# Mutating an antibody Fv against Fumarase D

An aspartate near the end of a helix, surrounded by antibody arginines, marks this site on Fumarase D. Beside it lie a short loop and the face of another helix. All structures and outcomes here come from computation, and none has been measured in an assay.

Target: MGNRTKEDELYREMCRVVGKVVLEMRDLGQEPKHIVIAGVLRTALANKRIQRSELEKQAMETVINALVK

Starting Fv: VH: EVQLQQSGAELVRPGASVKLSCTASGFTFTKYFMHWVKQRPEQGLEWIGRIRPSDGNTRYAPKFQDKATITADTSSNTAYLQLSSLTSEDTAVYYCTRMGPGYSGDSFYWGQGTTLTVSS VL: DIQMTQTTSSLSASLGDRVTISCRASQDIANVLNWYQQKPDGTVKLLIYYASNLQSGVPSRFSGSGSGTDYSLTISNLEQEDIATYFCQQFFSYPFTFGGGTKVEIK

The two are predicted to dock like this:
């Protein structure tokens, strides 16, 4: 139960993170090309002033890796 | 061919208002964002703000929020920049630009510029 | 606000030279940056979009590179028609800001 529940939580967090970035990019007039999404996420992770849960950090990292291979 | 045709030069007095226009052709006006940029020799290029013509949503740089009003008329494919309470600081060349969305050079076009002179 | 810095405001070079113009952002902008050419008559034209993509119709002697905070525009073989002022602009976040410009002169 723990591993499947944690994988479901991670997947949901990955979806939330991607959705938030894409909607923000839309407001900025940026095209949500995979390279740009990954760049936005890397930039956000590097900002040490933002506190994030370990789940959010892991979701962001997993999305970056999935988008750039 | 994408074209952004801007209105002609303006000479106005301090305290007045002016409305500059930018008429778009060669693309679907409501699919792109229209931006305004101010250029003065000593201040360089300054982004004023943008409008999303599909719903009229606007964003402004903080220093222009009380100076500029951006509107769009989708029936005439025209974006407008209204500047209020004019001072000598408003003397500049004003450009309209198309910026995004899209991952191509087609997303970034500039009009020819409009010279505004504010003189007593 | 993201500050864009072009430390060289003006440079002189000979025809045929390789010219590199620098632009630095005050934070990572994820390659969300354009390069523009402004001719003396005020005409502005896109050269490079998203840091490294050459716009259609722009000569191949122009190229863009960089990542994170440091970006550059290179003219590999300077020609007379390249006399202009070159600006970078970030569109990573509002307000969209420009570098101060680099004027390129011959000789």
């Amino acid at each position: 139960m723990g591993n499947r529940t944690k994988e479901d939580e991670l997947y949901r967090e990955m979806c939330r993170v991607v959705g938030k970035v894409v909607l923000e990019m839309r407001d900025l007039g940026q095209e949500p090309k995979h390279i740009v999404i990954a760049g936005v996420l890397r930039t956000a992770l590097a900002n040490k002033r933002i506190q994030r849960s370990e789940l959010e950090k892991q979701a962001m990292e997993t999305v970056i890796n999935a988008l750039v291979k | 061919e994408v074209q952004l045709q801007q209105s002609g030069a303006e000479l106005v007095r301090p305290g007045a208002s002016v409305k500059l226009s930018c008429t778009a052709s060669g693309f679907t006006f409501t699919k792109y964002f229209m931006h305004w940029v101010k250029q003065r020799p000593e201040q360089g290029l300054e982004w004023i703000g943008r409008i999303r013509p599909s719903d009229g949503n606007t964003r402004y740089a903080p220093k222009f929020q009380d100076k500029a009003t951006i509107t769009a008329d989708t029936s005439s494919n025209t974006a407008y920049l209204q500047l209020s309470s004019l001072t000598s600081e408003d003397t500049a060349v004003y450009y309209c630009t198309r910026m995004g969305p899209g991952y191509s050079g087609d997303s970034f076009y500039w009009g020819q510029g409009t010279t505004l002179t504010v003189s007593s | 606000d993201i500050q864009m810095t072009q430390t060289t405001s003006s440079l002189s070079a000979s025809l045929g030279d390789r010219v590199t113009i620098s632009c630095r952002a005050s934070q990572d902008i994820a390659n969300v940056l354009n390069w523009y050419q402004q001719k003396p008559d005020g005409t502005v034209k896109l050269l490079i979009y998203y840091a490294s993509n050459l716009q259609s119709g722009v000569p191949s002697r122009f190229s863009g590179s960089g990542s994170g905070t440091d970006y550059s525009l290179t003219i590999s073989n300077l020609e007379q028609e390249d006399i202009a002022t070159y600006f970078c602009q970030q569109f990573f976040s509002y307000p969209f800001t420009f570098g101060g410009g680099t004027k390129v002169e011959i000789k």

Antibody residues are labelled HC (heavy chain) or LC (light chain), and unlabelled residues belong to the target. Numbering is sequential along each chain.

## Design 1

HC G100A adds a methyl group to a glycine that grazes target Gly29. LC F91V shrinks a ring that lies against Gln30, which its backbone also hydrogen-bonds. Predicted binding is sharply reduced, and no reliable pose emerges. Lost packing or a less flexible CDR-H3 could be responsible.

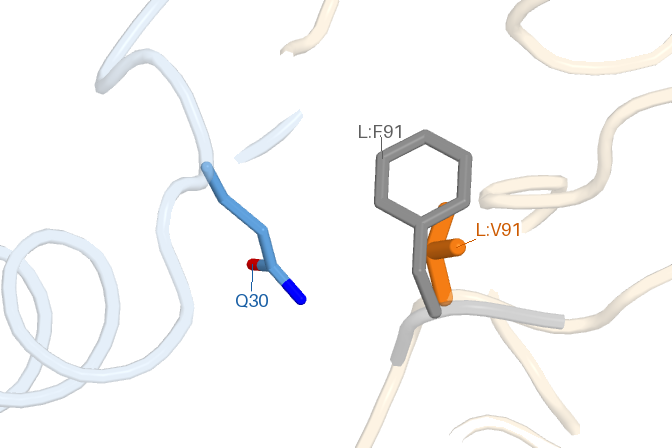
LC F91V beside target Gln30, with the old side chain gray, the new one orange and the target blue. Each close-up shows one of several predicted models, with close polar atoms joined by dashes; the text counts only contacts that most of the models share.

## Design 2

LC V32N and LC F91T put polar groups in place of hydrophobic side chains that rest on target Gln30. The pair greatly reduces predicted binding. The Fv cannot be placed with confidence, but Gln30, though polar itself, may prefer nonpolar cover.

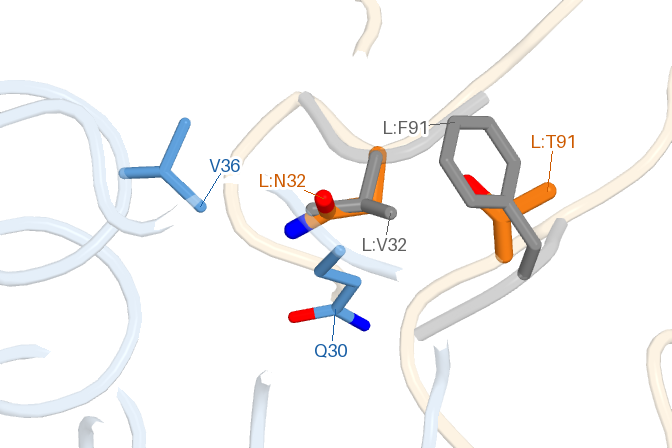
LC V32N and F91T with target Gln30 and Val36.

## Design 3

HC G102D replaces a glycine whose backbone hydrogen-bonds to target Glu31. HC Y103F removes the hydroxyl from a ring contacting Glu31, Lys33 and Val36. Predicted binding is reduced, with the pose uncertain. The new aspartate may repel Glu31 or disfavor a backbone shape that glycine allows.

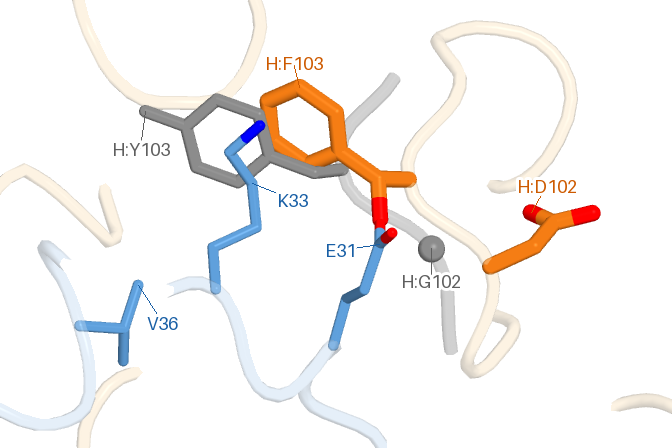
HC G102D and Y103F with target Glu31, Lys33 and Val36.

## Design 4

HC F33Y adds a hydroxyl to the ring over target Gly29. LC Y50I replaces a tyrosine that leans on Val36 and hydrogen-bonds to the Glu31 backbone. The result is reduced predicted binding and no dependable pose. Isoleucine's side chain cannot make that hydrogen bond, which is one plausible cause.

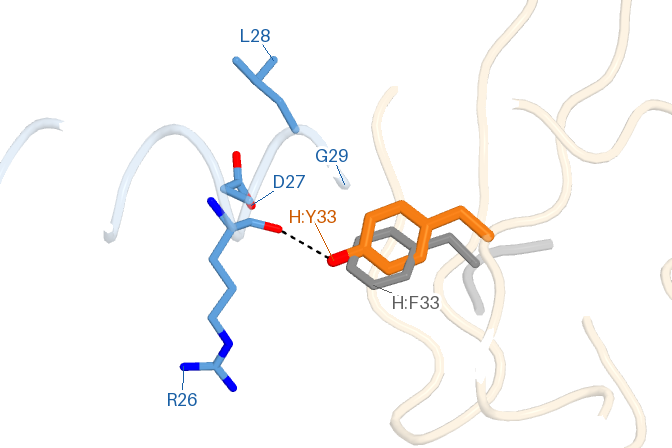
HC F33Y beside target Arg26 through Gly29.

## Design 5

HC F33M trades the same ring for a flexible chain, while LC S93G removes a side chain that brushes target Leu28. Together they reduce predicted binding. Added flexibility may be costly, though the geometry is too uncertain to tell.

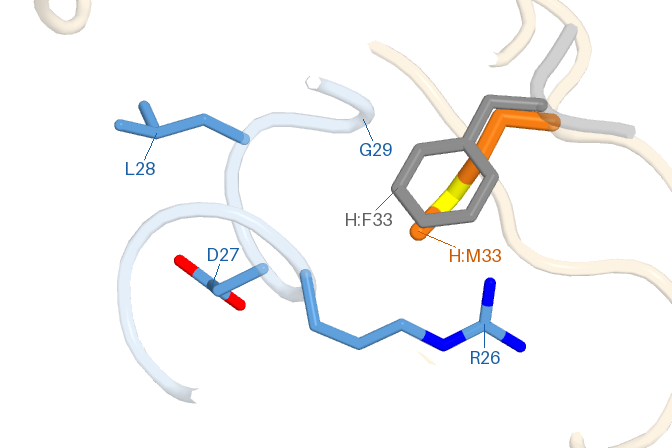
HC F33M beside target Arg26 through Gly29.

## Design 6

HC F33A and LC F91I remove the rings resting on target Gly29 and Gln30, respectively. Predicted binding is reduced, and the complex has no trustworthy pose. Thinner cover over the target loop is a possible reason.

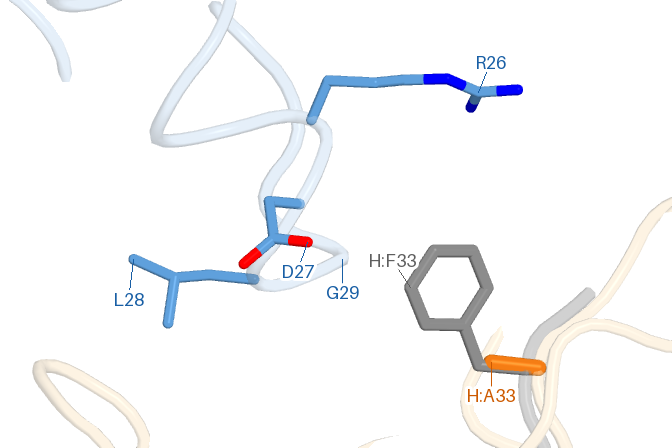
HC F33A beside target Arg26 through Gly29.

## Design 7

HC Y103E replaces the ring contacting target Glu31, Lys33 and Val36 with an acid. HC S104G changes a serine with no stable target contact. Predicted binding is greatly improved, and this design becomes the parent.

HC Glu103 only grazes Glu31. The backbone hydrogen bond to Glu31 moves from HC Gly102 to HC Gly104, and LC Tyr94 gains packing against Asp27. An acid is an unlikely partner for Glu31, so the gain may reflect a reshaped loop, although neither mutation is tested alone.

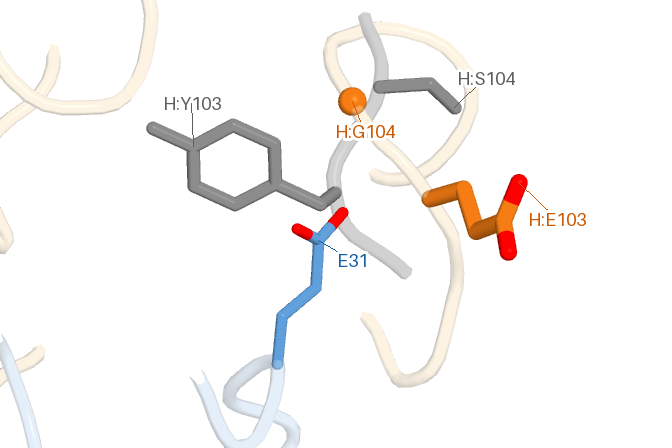
HC Y103E and S104G with target Glu31.

## Design 8

In the new parent, HC Phe33 contacts target Asp27 and Gly29, and LC Val32 contacts Gln30 and Val36. With HC F33L and LC V32I, predicted binding is improved, and both mutations carry forward.

HC Leu33 only skims Arg26 through Gly29, so a ring is not essential there. LC Ile32 keeps valine's partners, and LC Asp28 picks up packing against Thr43. Isoleucine's extra carbon may fill its space more snugly, but leucine could also contribute.

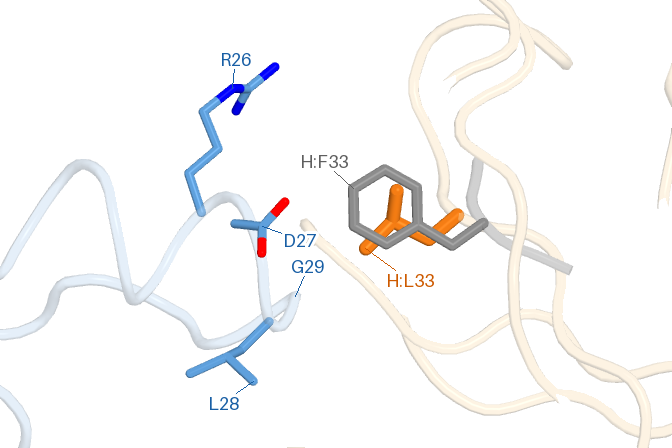
HC F33L beside target Arg26 through Gly29.

## Design 9

HC G100P constrains the glycine lightly touching target Gly29. LC Y50F removes the hydroxyl from the tyrosine that meets Val36 and the Glu31 backbone. Relative to the parent, predicted binding is strongly reduced. No clear pose results; a distorted CDR-H3 and a missing hydrogen bond are both candidate causes.

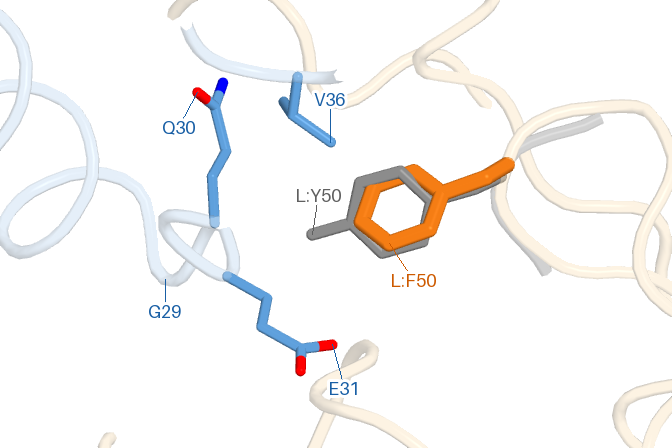
LC Y50F with target Gly29, Gln30, Glu31 and Val36.

## Design 10

HC N57S shortens a residue at the fringe of target Asp27, and HC E103K reverses a charge at the fringe of Glu31. The pair improves predicted binding, giving a new parent.

HC Ser57 makes no lasting contact, and HC Lys103 only brushes Glu31. HC Arg50 gains a hydrogen bond to the Asp27 backbone. HC Arg52 exchanges its Asp27 salt bridge for a hydrogen bond to the Arg26 backbone, bringing like charges close. Lysine may suit the acidic Glu31 even without a salt bridge, or the rearranged arginines may matter more.

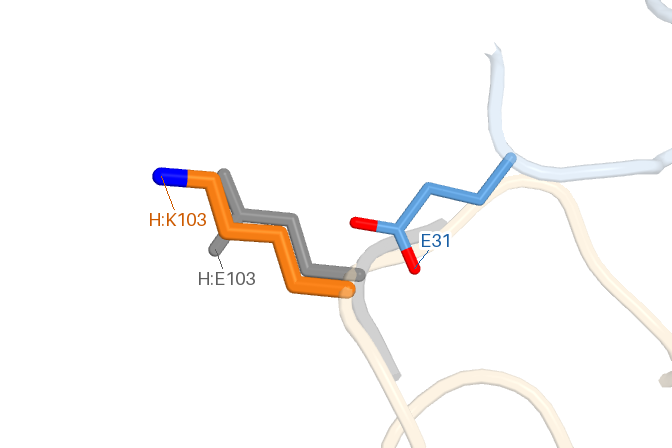
HC E103K with target Glu31.

## Design 11

HC R50G removes the arginine that forms a salt bridge and a hydrogen bond with target Asp27. LC I32M lengthens the side chain against Gln30 and Val36. Predicted binding is severely reduced, leaving the pose unresolved. Losing the charge pair is a likely cause, though methionine may also fit poorly.

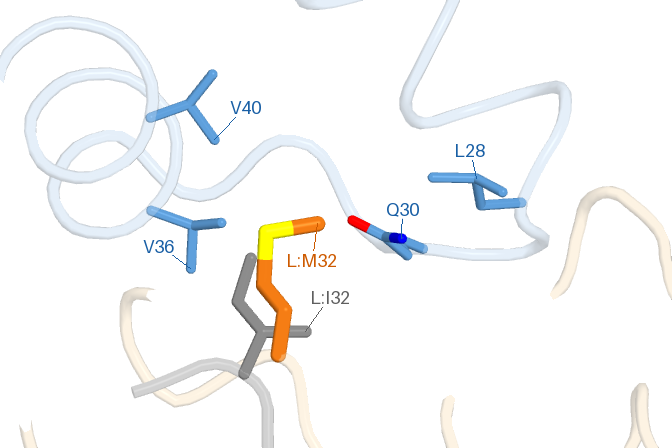
LC I32M with target Leu28, Gln30, Val36 and Val40.

## Design 12

HC P101L and LC A30Q enlarge residues that sit against target Gly29 and Gly39, respectively. A large reduction in predicted binding follows, without a credible pose. Target glycines allow a close approach, so bigger side chains may lack room.

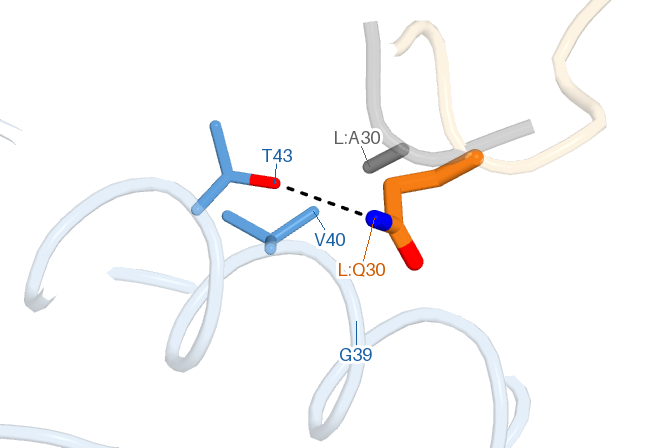
LC A30Q with target Gly39, Val40 and Thr43.

## Design 13

HC G100S adds a side chain near target Gly29. LC Y94S replaces a tyrosine that lies against Asp27 and Leu28 and hydrogen-bonds to the Asp27 backbone. Predicted binding is greatly reduced, and the placement is unreliable. Serine is probably too short to stand in for tyrosine, and the glycine may matter too.

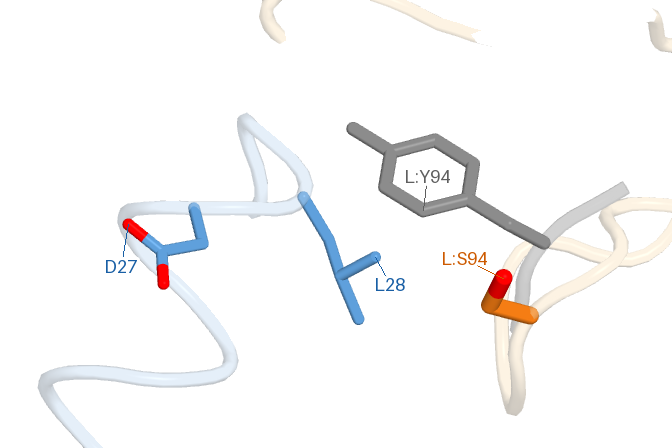
LC Y94S with target Asp27 and Leu28.

## Design 14

LC I32L moves the branch point of the side chain contacting target Gln30 and Val36. LC Y50H shortens the residue reaching Val36 and the Glu31 backbone. These mutations sharply reduce predicted binding.

LC Leu32 keeps only Val36, and LC His50 has no persistent contact. HC Gly104 loses its bond to Glu31, and LC Phe91 its packing against Gln30. The changes appear to loosen both chains' hold on the target loop.

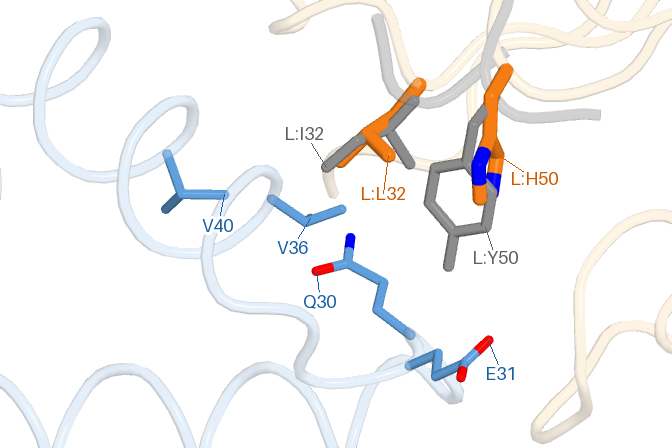
LC I32L and Y50H with target Gln30, Glu31, Val36 and Val40.

## Design 15

LC F91H and LC F92S replace phenylalanines that rest on target Gln30 and Thr43, respectively, and whose backbones hydrogen-bond to Gln30. Predicted binding is heavily reduced.

LC His91 keeps its hydrogen bond but loses its packing, while LC Ser92 does the reverse. LC Asp28 leaves Thr43 for a salt bridge with Arg42, and LC Ile32 shifts from Val36 to Val40. The new salt bridge apparently cannot offset a looser fit around Gln30.

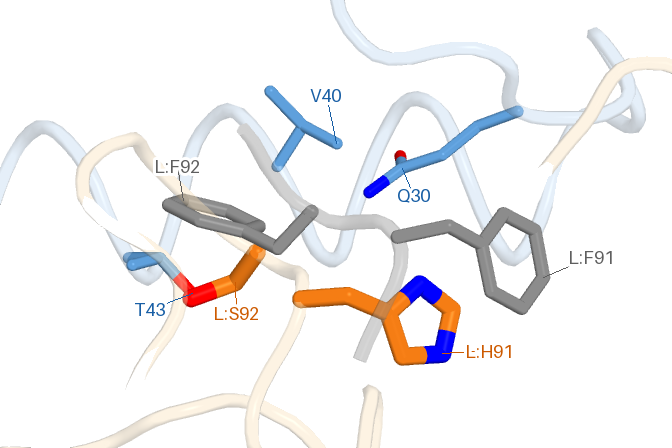
LC F91H and F92S with target Gln30, Val40 and Thr43.

## What the predictions favor

Design 10 is the best overall, with predicted binding greatly improved over the start and a confidently modelled interface. It carries HC F33L, N57S, Y103K and S104G, plus LC V32I.

Final Fv: VH: EVQLQQSGAELVRPGASVKLSCTASGFTFTKYLMHWVKQRPEQGLEWIGRIRPSDGSTRYAPKFQDKATITADTSSNTAYLQLSSLTSEDTAVYYCTRMGPGKGGDSFYWGQGTTLTVSS VL: DIQMTQTTSSLSASLGDRVTISCRASQDIANILNWYQQKPDGTVKLLIYYASNLQSGVPSRFSGSGSGTDYSLTISNLEQEDIATYFCQQFFSYPFTFGGGTKVEIK

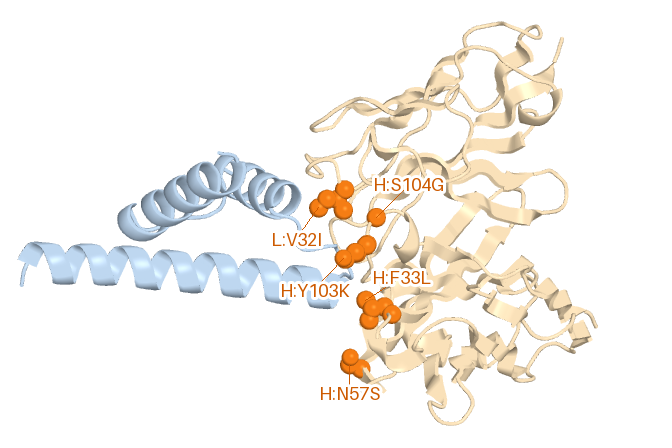
The final complex, with the target pale blue, the Fv pale orange and the mutated side chains as orange spheres.

Because mutations come in pairs, preferences at single positions are inferences. At target Asp27, the predictions favor salt bridges from HC Arg50 and HC Arg59, with LC Tyr94 bonding to the backbone and joining LC Phe96 against Leu28. Gln30 suits hydrophobic cover from LC Phe91 and the beta-branched LC Ile32, plus backbone bonds from LC Phe91 and LC Phe92. Glu31 is held by LC Tyr50, which also covers Val36, and by the backbone of HC Gly104. LC Asp28 supplies a polar partner for Thr43.

Aromatic rings are dispensable at HC positions 33 and 103, where the best design has leucine and lysine. The predictions favor keeping HC Gly100, HC Pro101 and LC Ala30 compact opposite the target's glycines. They disfavor removing HC Arg50, replacing the hydrogen-bonding LC tyrosines, or putting small or polar side chains around Gln30.